# Substitutions in an antibody against a carrier domain

The target is a carrier domain-containing protein from Actinomycetes, possibly a single domain of it. The site spans helices and loops, mixing hydrophobic side chains with glutamates.

Target sequence: MGTTTDPRSRIAALVSEATGGEVSAVDVLGGGSLMALGVDSLGLLRLVDALELEYGVEVELTAPGQRLDTVDDLVAIVARG

The binder is an antibody Fv, whose heavy chain (HC) and light chain (LC) are each numbered sequentially.

Starting design: VH: QVQLQESGPGLVKPSETLSLTCTVSGFSVSKWVLHWVRQAPGKGLEWLGVIDPFGDTNYNTPFTSRLTISVDTSKNQFSLKLSSVTAADTAVYYCARRIFSAFEHWGQGTLVTVSS VL: EIVLTQSPDFQSVTPKEKVTITCRASQSVGKLLHWYQQKPDQSPKLLIKHISQSVSGIPSRFSGSGSGTDFTLTINSLEAEDAATYYCQQSNYDSSTFGQGTKLEIK

In silico complex, binder last:
């Protein structure tokens, strides 16, 4: 059971917000592919912006070796800072 | 169209519990990060607390022992209960929806007066 | 806890003048700094988000700037309807703080 400060839960909520609530934060937290859950290219662009604003990280969608497929991929990006 | 509206009794007696409901439309309360804010007469905005899509809450430090925020998904509402109120709790109470940290949508506010 | 201190508390202003309001944070808030306008008997309205990002429906005369701990809201040609109280806000996922407010009145 996570708290509101739990990074994985915070990031799952950001993914949901980036999709306008179309993809639920609970489903994201389950760890499946963001694309399979319904996150489209616009959602990914908004998500990148949100991560940069919230965590101060730089995220490039086309960067070699960078994965943006699951919530755990996003947690790893934020953790590496 | 996104809307939030606060409701509840306008008058509460000291030592009792203040109970407010925010009814929303245009979105599901279970999918968004939602906040309560208040404003005492002639004073500034004071953040009270938050509830997230997982049902997890966080409260401003002075309120941690008296404040409960909860969600009723079946009614598309979220609520505030503030126990043991005094005259210092007289304020306009607002509910708000957060999008990427900014409070984009606010209710109209409801005045609660704590008086004998 | 993060404290936001606005300056000034009150300002009497003339239409068409440029107005600046400052907000200083007790520690760095990154880009999570926002501005709200509140007119009497109304709820707050978001003006500027993330330091300087425009908000749909807000007149272009409102702009924001700053970084780190020092932030500014600018109204580039004040109009009579801009008489209001202005608040800065820092907000993250699980908490928020507002500045004490700056009241603008029209001379």
């Amino acid at each position: 059971m996570g708290t509101t400060t739990d990074p994985r839960s915070r990031i799952a909520a950001l993914v949901s917000e980036a999709t306008g609530g179309e993809v639920s934060a609970v489903d994201v937290l389950g760890g499946g592919s963001l694309m399979a859950l319904g996150v489209d290219s616009l959602g990914l662009l908004r998500l990148v912006d949100a991560l940069e604003l919230e965590y101060g990280v730089e995220v490039e969608l086309t960067a070699p070796g960078q994965r943006l497929d699951t919530v755990d991929d996003l947690v790893a990006i934020v953790a590496r800072g | 169209q996104v809307q939030l509206q606060e409701s509840g009794p306008g008058l509460v007696k000291p030592s009792e519990t203040l109970s407010l409901t925010c009814t929303v439309s245009g979105f599901s309360v279970s999918k968004w990060v939602l906040h309560w804010v208040r404003q005492a007469p002639g004073k500034g905005l004071e953040w009270l607390g938050v509830i997230d899509p997982f049902g997890d809450t966080n409260y401003n430090t002075p309120f941690t022992s008296r404040l409960t925020i909860s969600v009723d998904t079946s009614k598309n509402q979220f609520s505030l209960k503030l126990s043991s109120v005094t005259a210092a709790d007289t304020a306009v109470y607002y509910c708000a929806r957060r999008i990427f940290s900014a409070f984009e949508h606010w209710g109209q506010g409801t005045l609660v007066t704590v008086s004998s | 806890e993060i404290v936001l201190t606005q300056s000034p508390d009150f300002q009497s202003v003339t239409p068409k003048e440029k107005v600046t309001i400052t907000c200083r944070a007790s520690q760095s808030v990154g880009k999570l700094l926002h501005w709200y306008q509140q007119k009497p008997d109304q709820s707050p309205k978001l003006l500027i988000k993330h330091i300087s990002q425009s908000v749909s429906g807000i007149p272009s005369r409102f702009s924001g700037s700053g970084s780190g701990t020092d932030f500014t809201l600018t109204i580039n040609s004040l109009e009579a309807e801009d008489a209001a109280t202005y608040y800065c806000q820092q907000s993250n996922y699980d908490s928020s703080t507002f500045g004490q407010g700056t009241k603008l009145e029209i001379k």

Every structure and binding outcome here comes from computation rather than experiment. Each round is compared with the baseline, the best design so far.

## Round 1: HC K31R

HC Lys31, in CDR-H1, donates a hydrogen bond to the backbone of target Gly21. Replacing it with arginine is expected to help.

Arg31 keeps that bond, also bonds to the backbone of target Glu22, and rests against Ser24. Its broad guanidinium group probably reaches more of this loop than lysine's amine can. K31R enters the baseline.

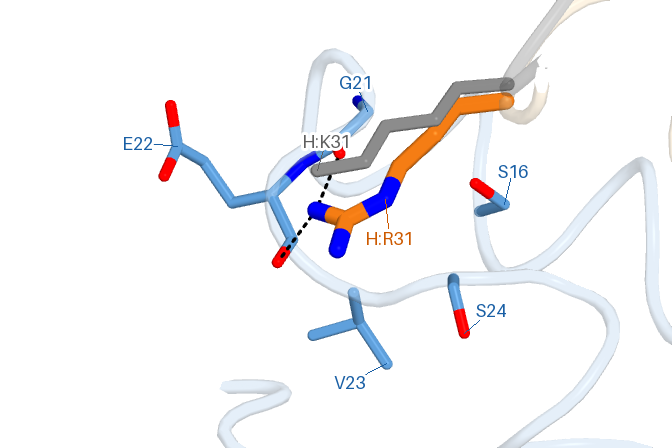
HC K31R beside target Gly21, Glu22 and Ser24, with the old side chain gray, the new one orange and target residues blue. Throughout, dashed lines are the polar contacts of just the one model drawn; only those that persist from model to model count as bonds in the text.

## Round 2: HC F54V

HC Phe54, in CDR-H2, covers a largely hydrophobic patch of target Ser9, Ala25, Val26 and Leu29. With valine, the modelled interaction gets weaker.

Val54 reaches only Leu29, so the likely cost is lost nonpolar contact. The baseline keeps Phe54.

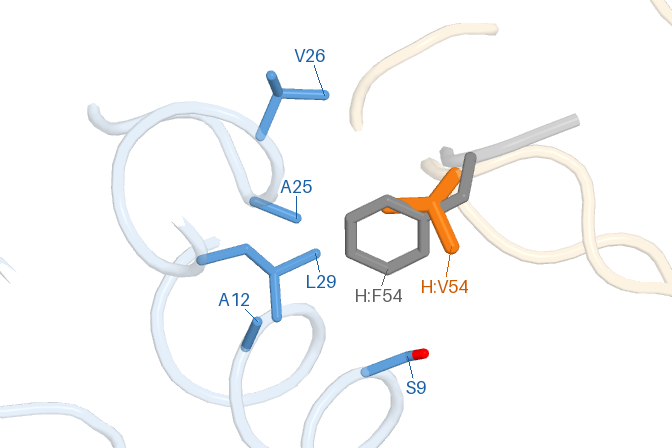
HC F54V with target Ser9, Ala25, Val26 and Leu29.

## Round 3: HC R98A

In the baseline, HC Arg98 of CDR-H3 forms salt bridges with target Glu17 and Glu54. The predicted effect of trimming it to alanine is positive.

Ala98 merely grazes Glu17, so the contacts do not explain the gain. Possibly the salt bridges fail to repay the cost of stripping water from the charged groups. R98A is carried forward.

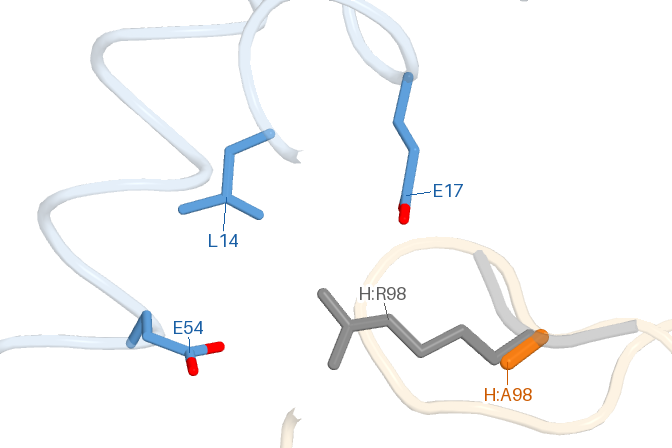
HC R98A with target Leu14, Glu17 and Glu54.

## Round 4: HC F100H

HC Phe100, in CDR-H3, nestles against target Leu14, Glu17, Ala18 and Ala50, while its backbone hydrogen-bonds to Glu17. Histidine here is predicted to be very harmful.

The variant cannot be placed reliably on the target. A smaller, more polar ring probably suits these leucine and alanine surroundings poorly. Phe100 stays.

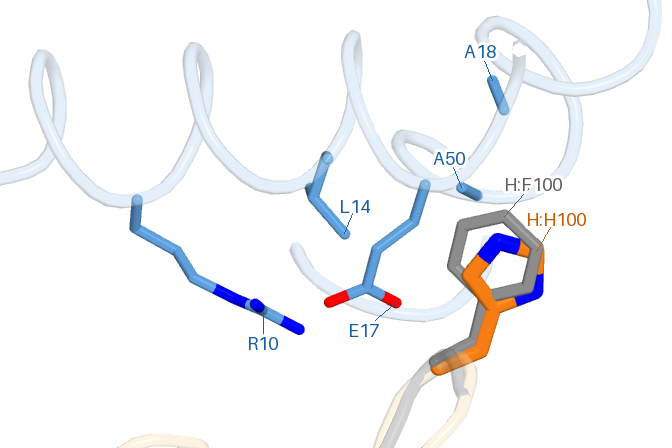
HC F100H, laid onto the baseline's pose, with target Leu14, Glu17, Ala18 and Ala50.

## Round 5: HC F54N

Asparagine replaces HC Phe54, the ring on target Ser9, Ala25, Val26 and Leu29. The variant is far less likely to bind, by the model.

Asn54 touches only Leu29, while elsewhere LC Asp94 meets target Thr5. The loss exceeds that with the similarly sized valine, suggesting that the patch disfavors polarity. The substitution is dropped.

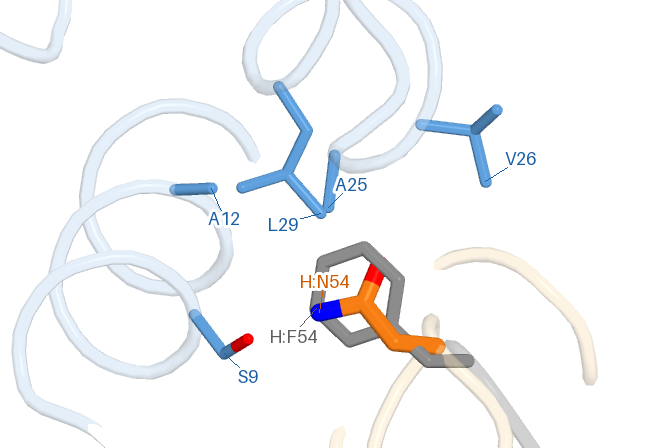
HC F54N with target Ser9, Ala25, Val26 and Leu29.

## Round 6: HC F54I + LC Y93R

Isoleucine takes the place of HC Phe54 on the same patch, and arginine replaces LC Tyr93, a CDR-L3 residue lying against target Arg10 and Ala13. Together they are expected to hurt.

Ile54 retains the patch except for Ser9. Arg93 keeps tyrosine's partners, adds target Leu14 and Glu54, and forms a salt bridge with Glu17. Elsewhere, HC Arg31 gains target Ser16, HC Pro53 gains Ala13, and HC Asn58 trades Gly2 for Thr5. Added contacts evidently need not mean a better design, and neither substitution can be blamed alone. The baseline stands.

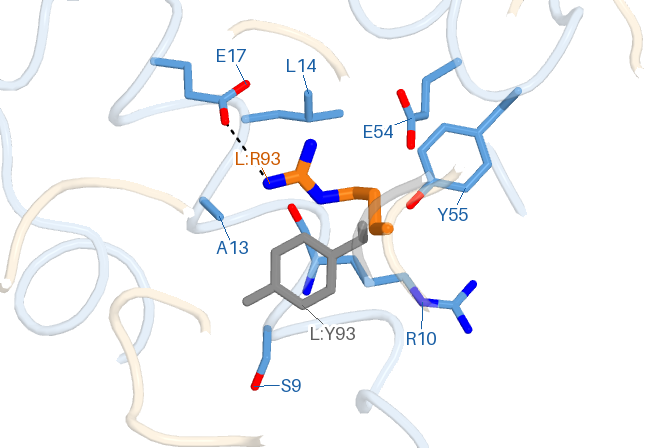
LC Y93R with target Arg10, Ala13, Leu14, Glu17 and Glu54.

## Round 7: HC F54W + LC H50I

HC Phe54, on the patch around target Leu29, becomes tryptophan. LC His50, which contacts target Leu53 from CDR-L2, becomes isoleucine. The predicted effect is strongly negative.

No dependable model of the complex emerges. The indole may be too bulky, or isoleucine may fit poorly against Leu53, but the pair cannot separate these possibilities. Neither is kept.

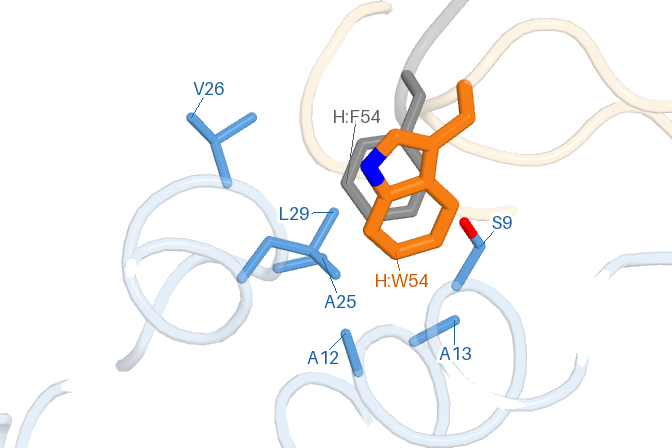
HC F54W with target Ser9, Ala25, Val26 and Leu29.

## Round 8: HC P53I

HC Pro53, in CDR-H2, sits against target Ala25. With isoleucine, the modelled interaction gets much weaker.

Ile53 adds target Ala13, but HC Trp32 loses target Glu17 and Gly21, and HC Phe54 loses Val26. The compact, rigid proline probably lets its neighbors seat properly, and it remains in the baseline.

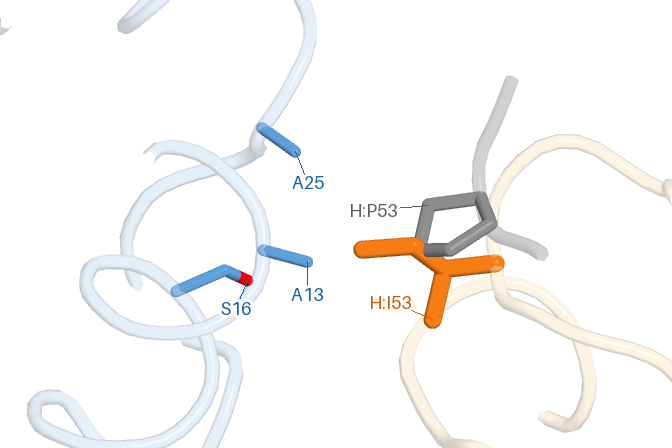
HC P53I with target Ala13, Ser16 and Ala25.

## Round 9: HC F54V + HC G55E

Valine replaces HC Phe54 on its hydrophobic patch, and glutamate replaces HC Gly55, which has no consistent target contact. The pair is predicted to be helpful.

Val54 only brushes target Val26 and Leu29, and Glu55 finds no stable partner. The HC Arg31 backbone gains a hydrogen bond to target Ser16, and target Ala13 now meets HC Pro53 instead of LC Tyr93. Because F54V alone is unfavorable in round 2, Glu55 may be reshaping the loop, although that comparison predates R98A and G55E is never tested alone. Both substitutions join the baseline.

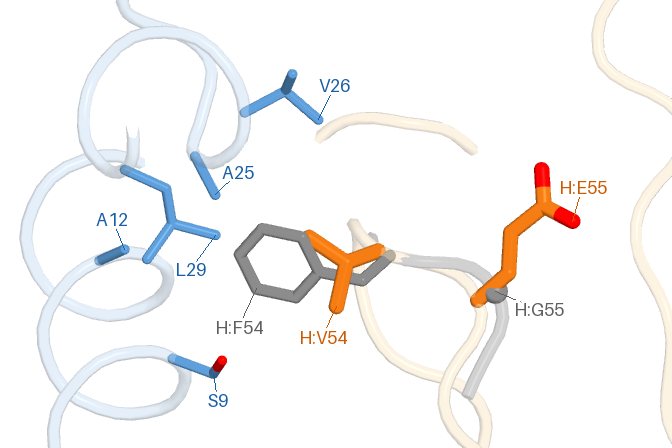
HC F54V + HC G55E with target Ser9, Ala25, Val26 and Leu29.

## Round 10: HC I99V

HC Ile99, in CDR-H3, makes only glancing contact with target Glu17. Shortening it to valine is predicted to be harmless but brings no clear gain.

Val99 is equally peripheral, so the missing carbon probably matters little. The baseline retains Ile99.

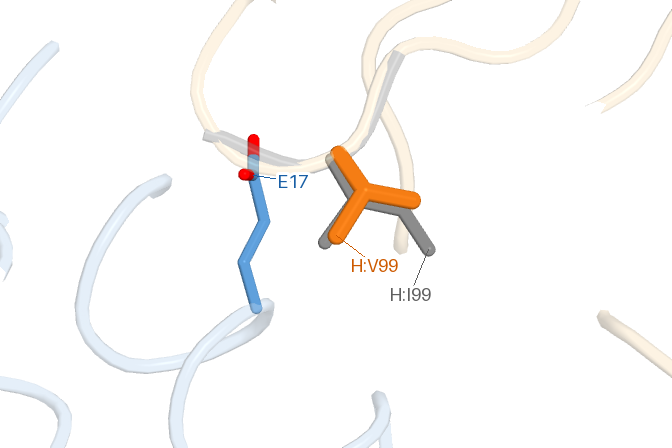
HC I99V with target Glu17.

## Round 11: HC F100H

In the current baseline, HC Phe100 still lies against target Leu14, Glu17, Ala18 and Ala50. Histidine is again expected to hurt greatly.

As before, the complex has no trustworthy arrangement. The apparent need for a nonpolar ring survives the changes in CDR-H2, and Phe100 stays.

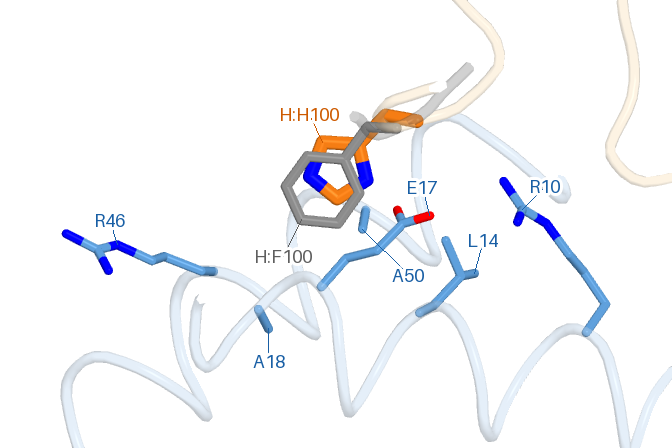
HC F100H with target Leu14, Glu17, Ala18 and Ala50.

## Round 12: HC V54T

HC Val54 lightly touches target Val26 and Leu29. Threonine makes the design less likely to bind, by the model.

Thr54 rests on Leu29. It resembles valine in shape but swaps a methyl for a hydroxyl, which again suggests a penalty for polarity. Val54 is retained.

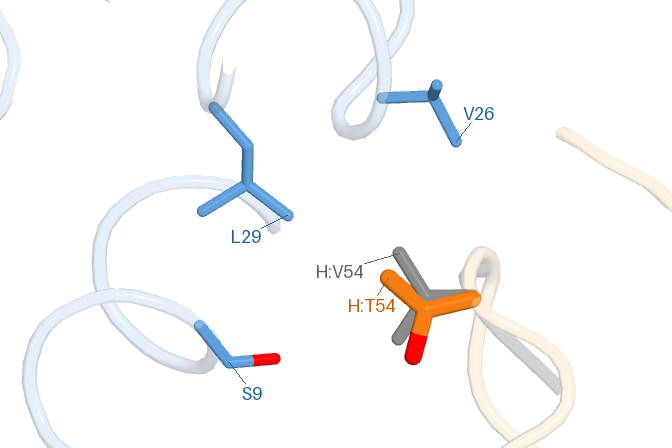
HC V54T with target Ser9, Val26 and Leu29.

## Round 13: LC Y93H

LC Tyr93 now leans on target Thr5 and Arg10. With histidine, the modelled interaction is about unchanged.

His93 keeps Thr5, gives up Arg10 and hydrogen-bonds to target Glu54, plausibly an even exchange. Tyr93 remains in the baseline.

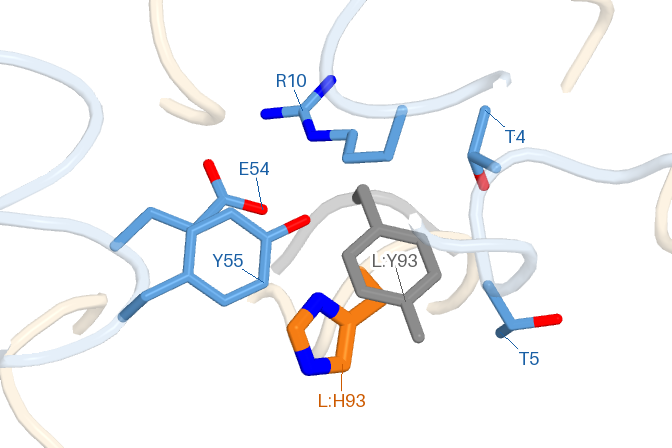
LC Y93H with target Thr5, Arg10 and Glu54.

## Round 14: LC K31F + LC D94N

LC Lys31, which contacts target Leu53 from CDR-L1, becomes phenylalanine. LC Asp94, which skims target Thr5 from CDR-L3, becomes asparagine. The combination is predicted to be very harmful.

Phe31 still meets Leu53, and Asn94 touches and hydrogen-bonds to target Thr3. These contacts do not account for the loss, which could stem from either substitution. Both are discarded.

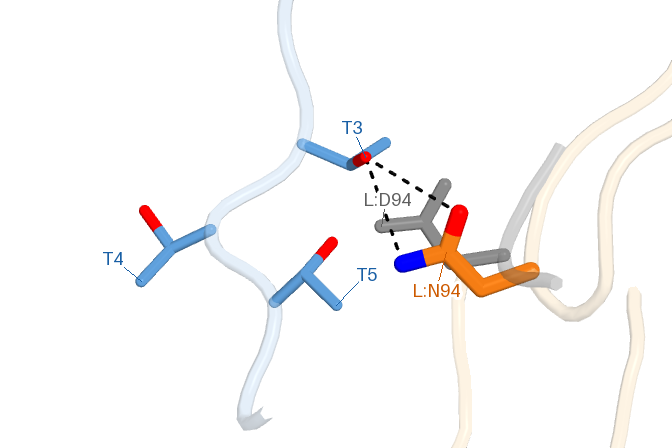
LC D94N with target Thr3, Thr4 and Thr5.

## Round 15: HC F100N + LC Y93I

Asparagine replaces HC Phe100 against target Leu14, Glu17, Ala18 and Ala50, while isoleucine replaces LC Tyr93 against target Thr5 and Arg10. The predicted effect is large and negative.

The binder's placement is too uncertain to assign contacts. Losing Phe100 is a plausible cause, given the histidine results, but Y93I may contribute. The baseline is unchanged.

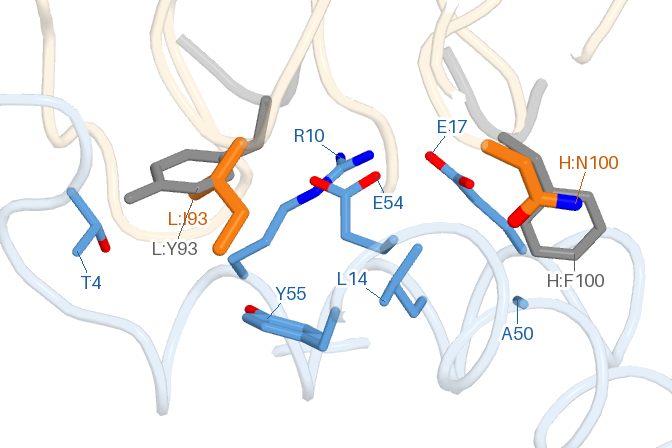
HC F100N + LC Y93I with target Arg10, Leu14, Glu17 and Ala50.

## The final design and what the target favors

The best design is that of round 9, carrying HC K31R + F54V + G55E + R98A. By the model, it is far more likely to bind than the start, and its interface is predicted with confidence.

Final design: VH: QVQLQESGPGLVKPSETLSLTCTVSGFSVSRWVLHWVRQAPGKGLEWLGVIDPVEDTNYNTPFTSRLTISVDTSKNQFSLKLSSVTAADTAVYYCARAIFSAFEHWGQGTLVTVSS VL: EIVLTQSPDFQSVTPKEKVTITCRASQSVGKLLHWYQQKPDQSPKLLIKHISQSVSGIPSRFSGSGSGTDFTLTINSLEAEDAATYYCQQSNYDSSTFGQGTKLEIK

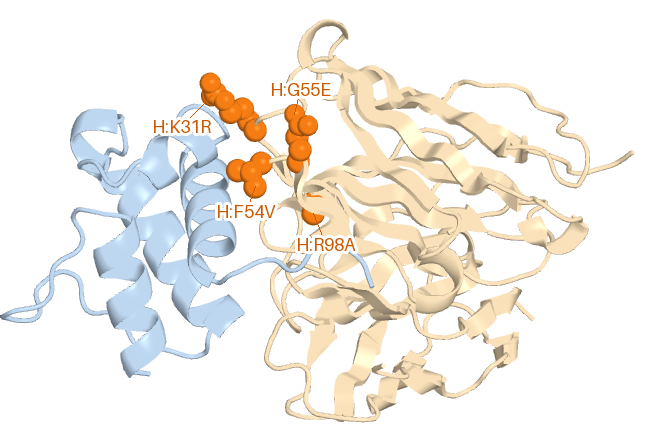
The final complex, with the target pale blue, the binder pale orange and side chains that differ from the start as orange spheres.

The predictions favor phenylalanine at HC 100, against target Leu14, Ala18 and Ala50, and arginine at HC 31, bonding to the backbone of target Gly21 and Glu22. They favor proline at HC 53, which may keep HC Trp32 seated, and alanine over arginine at HC 98 despite the nearby glutamates. HC 54 does best with a hydrophobic side chain: phenylalanine alongside Gly55 or, better still, valine paired with Glu55.

LC Lys31, Leu32 and His50 gather around target Leu53, while HC Asn58 and Thr64 reach the target's N terminus. Valine at HC 99 and histidine at LC 93 appear tolerated. The predictions argue against polar side chains at HC 54 or 100, isoleucine at HC 53, and the paired substitutions that alter the LC residues facing Leu53.